The starting design is a 78-residue minibinder, modelled against an arachnid beta-2-syntrophin, possibly just one domain of it.

Target: MLLKKVEKKASLSVMKKTEKRTQWQRIHLRTIHDDAGVVQWRPVFLAITDRDLLLYDLVPWTKEAWVVPVNSIPLVHTRLVHSNMPRRSSGVNVPGITDVTTFTLRLGTRQGVESRVMRVETHRDLAFWARHLVQGAHNAAFIMKEAHFSCLYQSQECVITVHFENGFILQDGRHHSILWQYPFEKLRMSADDGMRLVWLDFGGEDGEKELDLLQSPKPFIFTLHTFLSAKVIRLGLVA

Starting binder: MSNIRYSIEVKKLKNGGVLIKITFYDEETDDYEEMTIIISKDGEVSLVSSDMDKDKAKEVADEVLDNADELKELVKLL

The binder's fourth strand pairs with the target's backbone at R188 and S190, beside a target helix carrying H225, L228 and V232. Its third strand meets the target's R79, R106 and the loop around R87. Every structure and outcome here is a computer prediction, not a lab measurement.

Mutations are always in the binder, and each candidate is compared with the baseline, the best design so far.

Binder T23 rests on target M85, while T36 has no steady partner. Does T23Q with T36L qualify as an improvement? It doesn't; predicted binding is flat. Q23 hydrogen-bonds to the target backbone at L80 and H82, and L36 meets target H225, but these contacts bring no net gain.

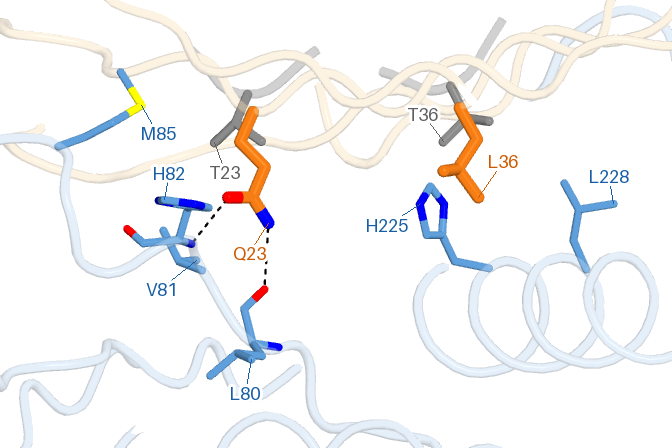
T23Q and T36L near target L80, H82, M85 and H225, with old side chains gray, new ones orange and target residues blue. The close-ups each come from a single predicted structure, whose polar contacts are dashed; the text follows the consensus of the predictions, so the two can differ.

Binder L47 nestles against target L187, R188 and L228, and D53 grazes target D192 and D193. What does L47G with D53S do to affinity? It lowers it in the prediction, and no reliable pose emerges. Glycine probably leaves a hydrophobic patch uncovered, though D53S may contribute.

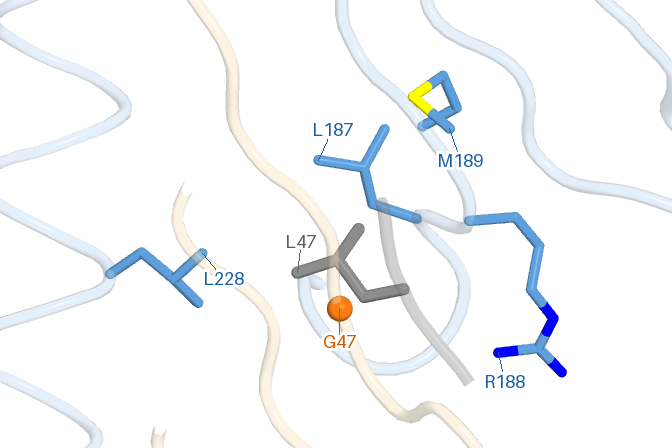
L47G beside target L187, R188 and L228.

Binder D30 forms a salt bridge and a backbone hydrogen bond with target R87. True or false: D30W would cost binding. True; the predicted loss is large, and the binder's placement becomes uncertain. Tryptophan presumably gives up a useful charge while adding awkward bulk.

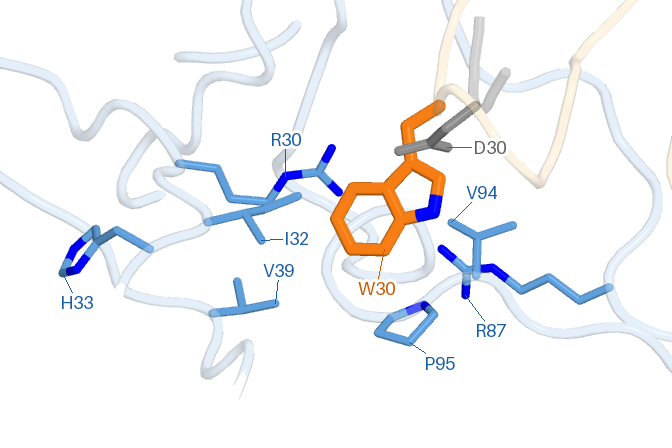
D30W among target R30, I32, H33 and R87.

Binder R5 hydrogen-bonds to the backbone of target P86, and L47 covers target L187 and L228. Does R5N with L47P make the cut? No; modelled binding goes down, with no dependable pose. Proline may distort the pairing strand, but its effect can't be separated from R5N's.

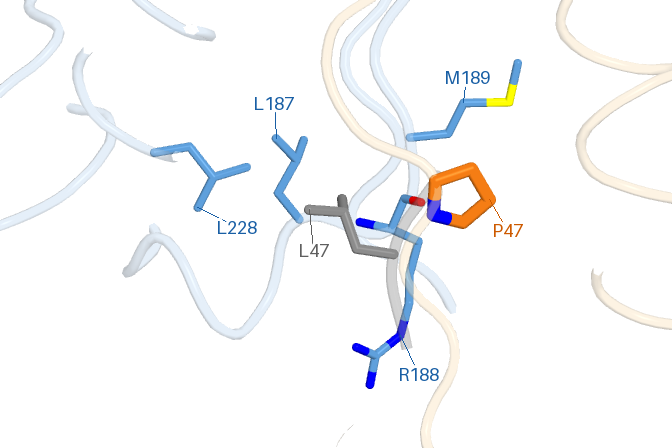
L47P near target L187, R188 and M189.

Binder D51 pairs with target R106 and hydrogen-bonds through its backbone to K218, while binder K58 brushes target M189. How does D51P with K58Y change affinity? Predicted affinity drops sharply, leaving the pose unresolved. Proline lacks both the charge and the backbone NH, a plausible but unisolated cause.

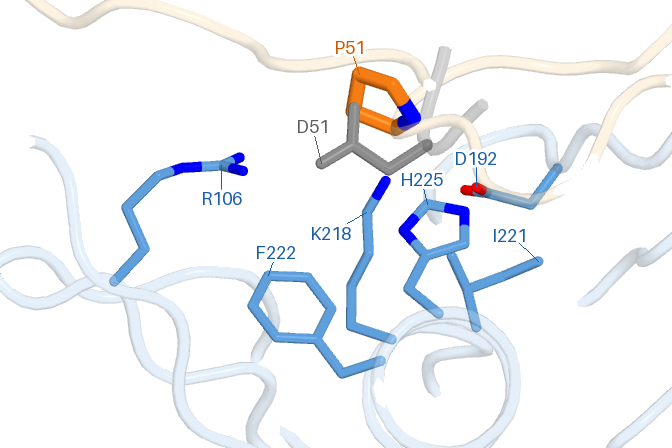
D51P laid onto the earlier design's pose, near target R106, K218 and F222.

Binder E33 only skims target R106, while L47 sits against target L187, R188 and L228. Would E33K with L47I sacrifice binding? Yes; predicted binding falls, and no convincing pose appears. Isoleucine may fit differently from leucine, or lysine may be unwelcome near the target's arginine.

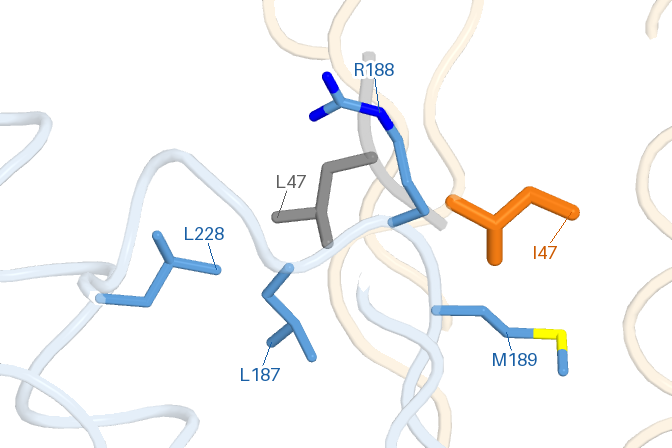
L47I against target L187, R188 and L228.

Binder K21 lies at the fringe of target L80, and T36 still lacks a partner. Does K21D with T36L earn a place? It does; predicted binding rises greatly, and both mutations enter the baseline.

D21 forms a salt bridge with target R79, and L36 covers target H225 and L228. Swapping a positive charge for a negative one beside arginine makes chemical sense. T36L brought no gain alongside T23Q, which hints that K21D matters, although it is never tested alone.

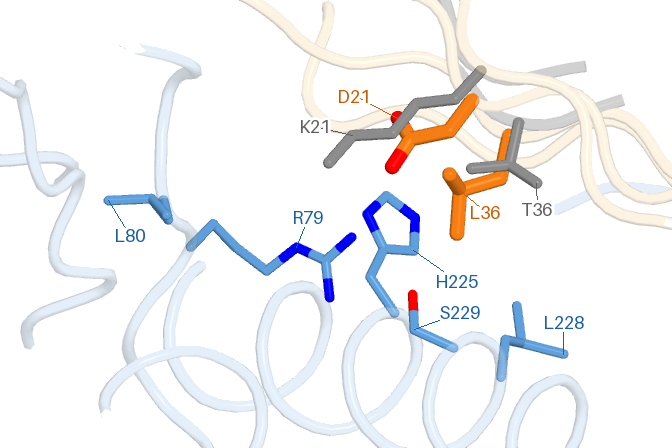
K21D and T36L with target R79, L80, H225 and L228.

Binder L19 leans on target V232, and D21 now pairs with target R79. What happens to affinity with L19V and D21Y? It declines in the model. V19 still reaches V232, but Y21 merely grazes that residue and gives up the salt bridge, the likelier source of the loss.

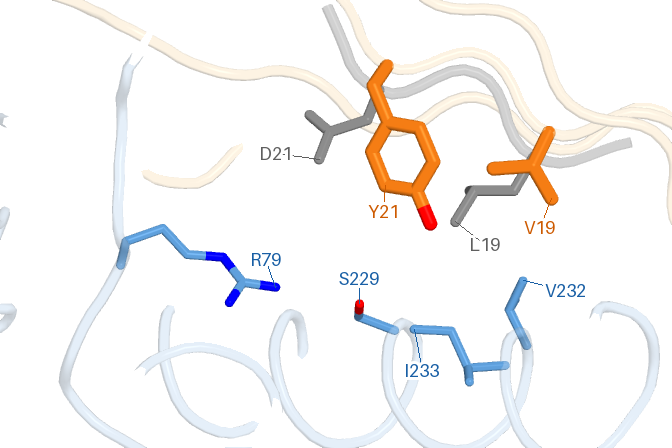
L19V and D21Y near target R79 and V232.

Binder L13 also contacts target V232, and E34 makes a salt bridge with target R79. True or false: L13N with E34L would weaken binding. True, and by a wide predicted margin. N13 shifts to target G236, while L34 lies against R79 and R106 without offsetting their charge. Both swaps appear to mismatch their surroundings.

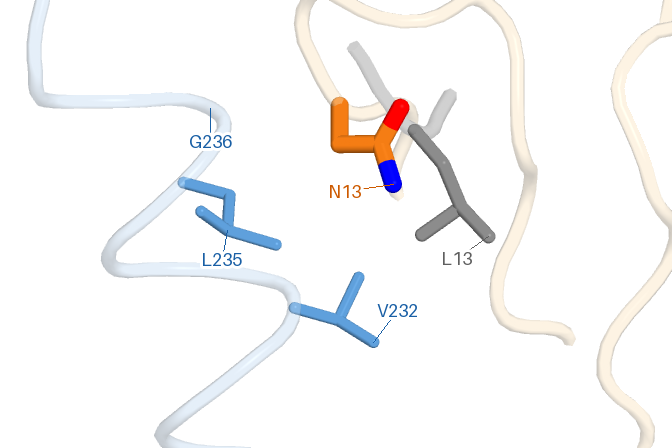
L13N beside target V232, L235 and G236.

Binder K14 touches target L235 and G236, and L36 covers target H225 and L228. Is K14R with L36Y worth keeping? No; computed binding goes down. R14 moves to target V238, and Y36 keeps leucine's partners while hydrogen-bonding to R79. Contacts loosen around binder D51 and K54, perhaps because the larger ring shifts the fit.

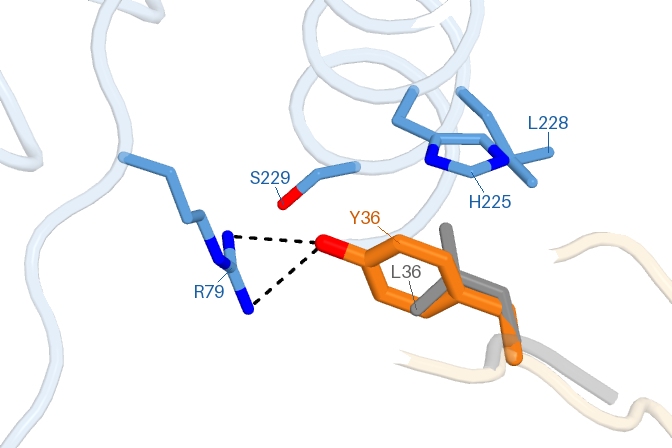
L36Y among target R79, H225 and L228.

Binder L47 fills its patch at target L187 and L228, and S50 lies lightly against target S190, I221 and H225. What do L47D and S50Y do to affinity? They cut it heavily in the prediction, with no trustworthy pose. A charge on a greasy patch and a ring in tight quarters could each be responsible.

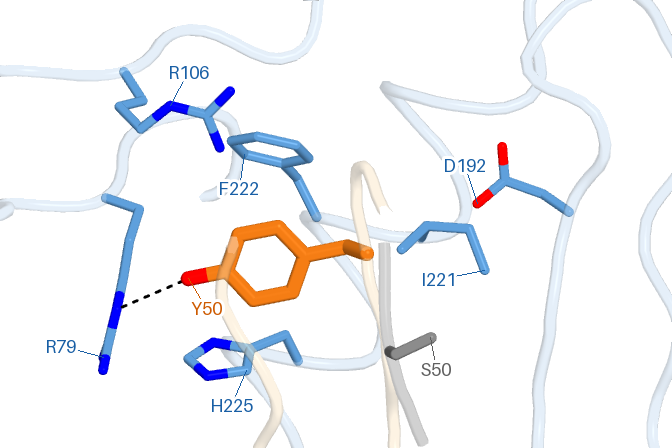
S50Y near target D192, I221, F222 and H225.

In this baseline, binder R5 hardly reaches target P86 and R88, while D51 engages target R106, K218 and F222. Would R5N with D51S cost binding? Yes; the modelled loss is large. N5 settles against P86, and S51 keeps only the backbone bond to K218. As with proline, the missing negative charge is a suspect, though R5N also appears in an earlier loss.

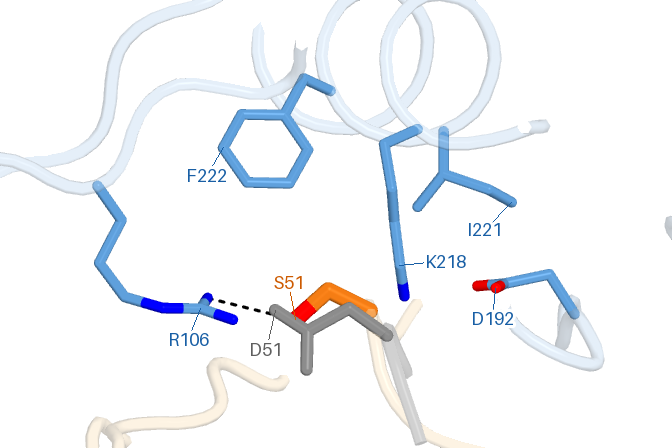
D51S beside target R106, K218 and F222.

Binder E34 pairs with target R79. Does E34D qualify as an upgrade? It doesn't; predicted binding decreases. D34 bridges to both R79 and R106, so its own contacts don't explain the result. Several others disappear, including binder L47's with target R188, so the shorter side chain may pull the binder out of position.

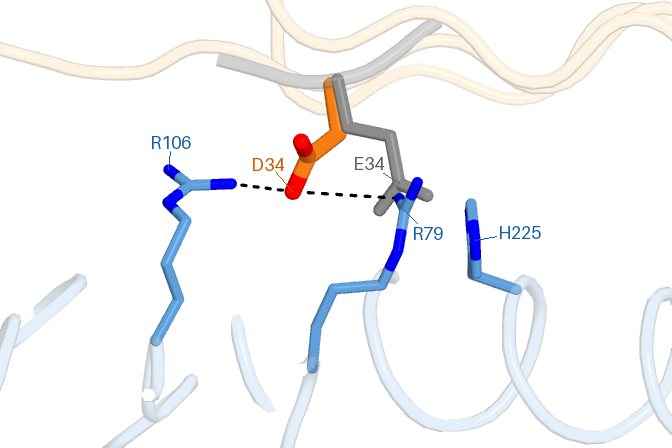
E34D with target R79, R106 and H225.

Binder S50 makes only glancing contact with target S190 through D192, I221 and H225. What does S50A do to affinity? It raises it in the prediction, and joins the baseline. A50 makes a backbone hydrogen bond with target S190, and binder M52 pairs with target D192. A small nonpolar side chain probably lets the strands settle together.

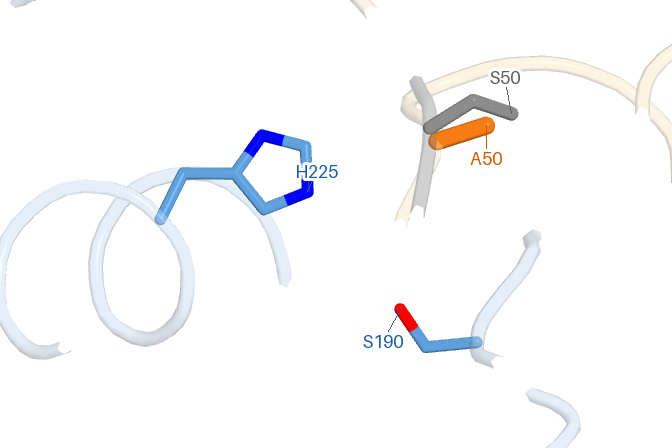
S50A next to target S190 and H225.

Binder T23 now sits loosely near target V81, H82 and M85, and S49 hydrogen-bonds to target S190 and H225. True or false: T23Q with S49L would give up binding. False; predicted binding improves, and both carry forward.

Q23 hydrogen-bonds to target H82 and the backbone at L80 and H82, while L49 lies against target L224, H225 and L228. Leucine seems to suit this helix face, but the credit can't be divided, and T23Q brought no gain in its earlier pairing.

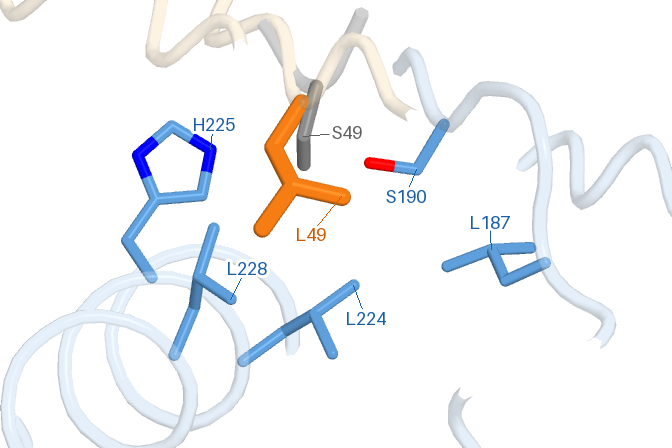
S49L against target L224, H225 and L228.

Binder Q23 holds the target's L80 to H82 stretch, and V48 pairs with the target strand while touching M189. Does Q23D with V48S deserve a place? No; predicted binding falls steeply. S48 keeps the backbone pairing but loses M189, and D23 scarcely reaches V81 and H82. Binder S7 and D21 also lose their hydrogen bonds to H82, suggesting a polar network has come apart.

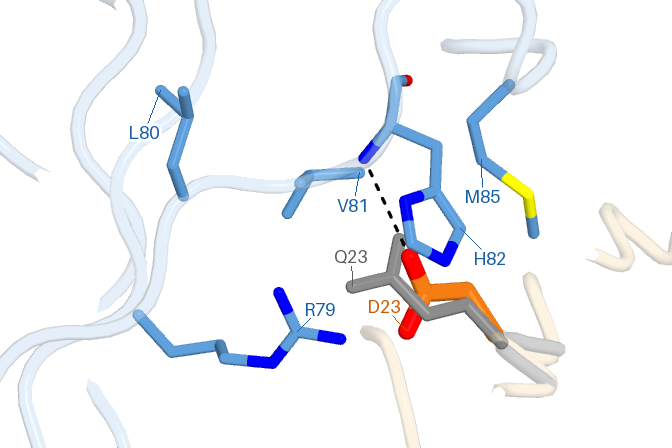
Q23D near target L80, V81 and H82.

The best design carries K21D, T23Q, T36L, S49L and S50A. It has a confidently modelled interface and is predicted to bind far better than the start.

Final binder: MSNIRYSIEVKKLKNGGVLIDIQFYDEETDDYEEMLIIISKDGEVSLVLADMDKDKAKEVADEVLDNADELKELVKLL

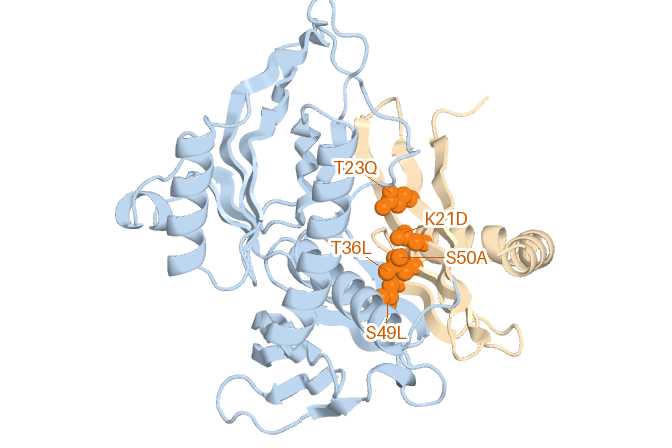
The final complex, with the target pale blue, the binder pale orange and side chains that differ from the start as orange spheres.

So what does this target want? The predictions favor a binder strand paired with target R188, S190 and D192, with valine at binder position 48 and a small alanine at 50. They favor leucines at binder 36, 47 and 49 against the helix face around target L228, with L13 and L19 farther along. Every candidate replacing L47 fares worse, though each carries another mutation too.

The target's arginines call for acids: binder D21 and E34 at R79, E34 and D51 at R106, and D30, which starts at R87 and ends paired with target R30. Reach seems to matter as well, favoring glutamate at binder 34 and glutamine at 23, beside target H82.

The predictions argue against removing those acids, putting proline in or just after the pairing strand, and placing aromatic rings at binder 21, 30, 36 or 50. Only position 30 has that last warning from a lone mutation.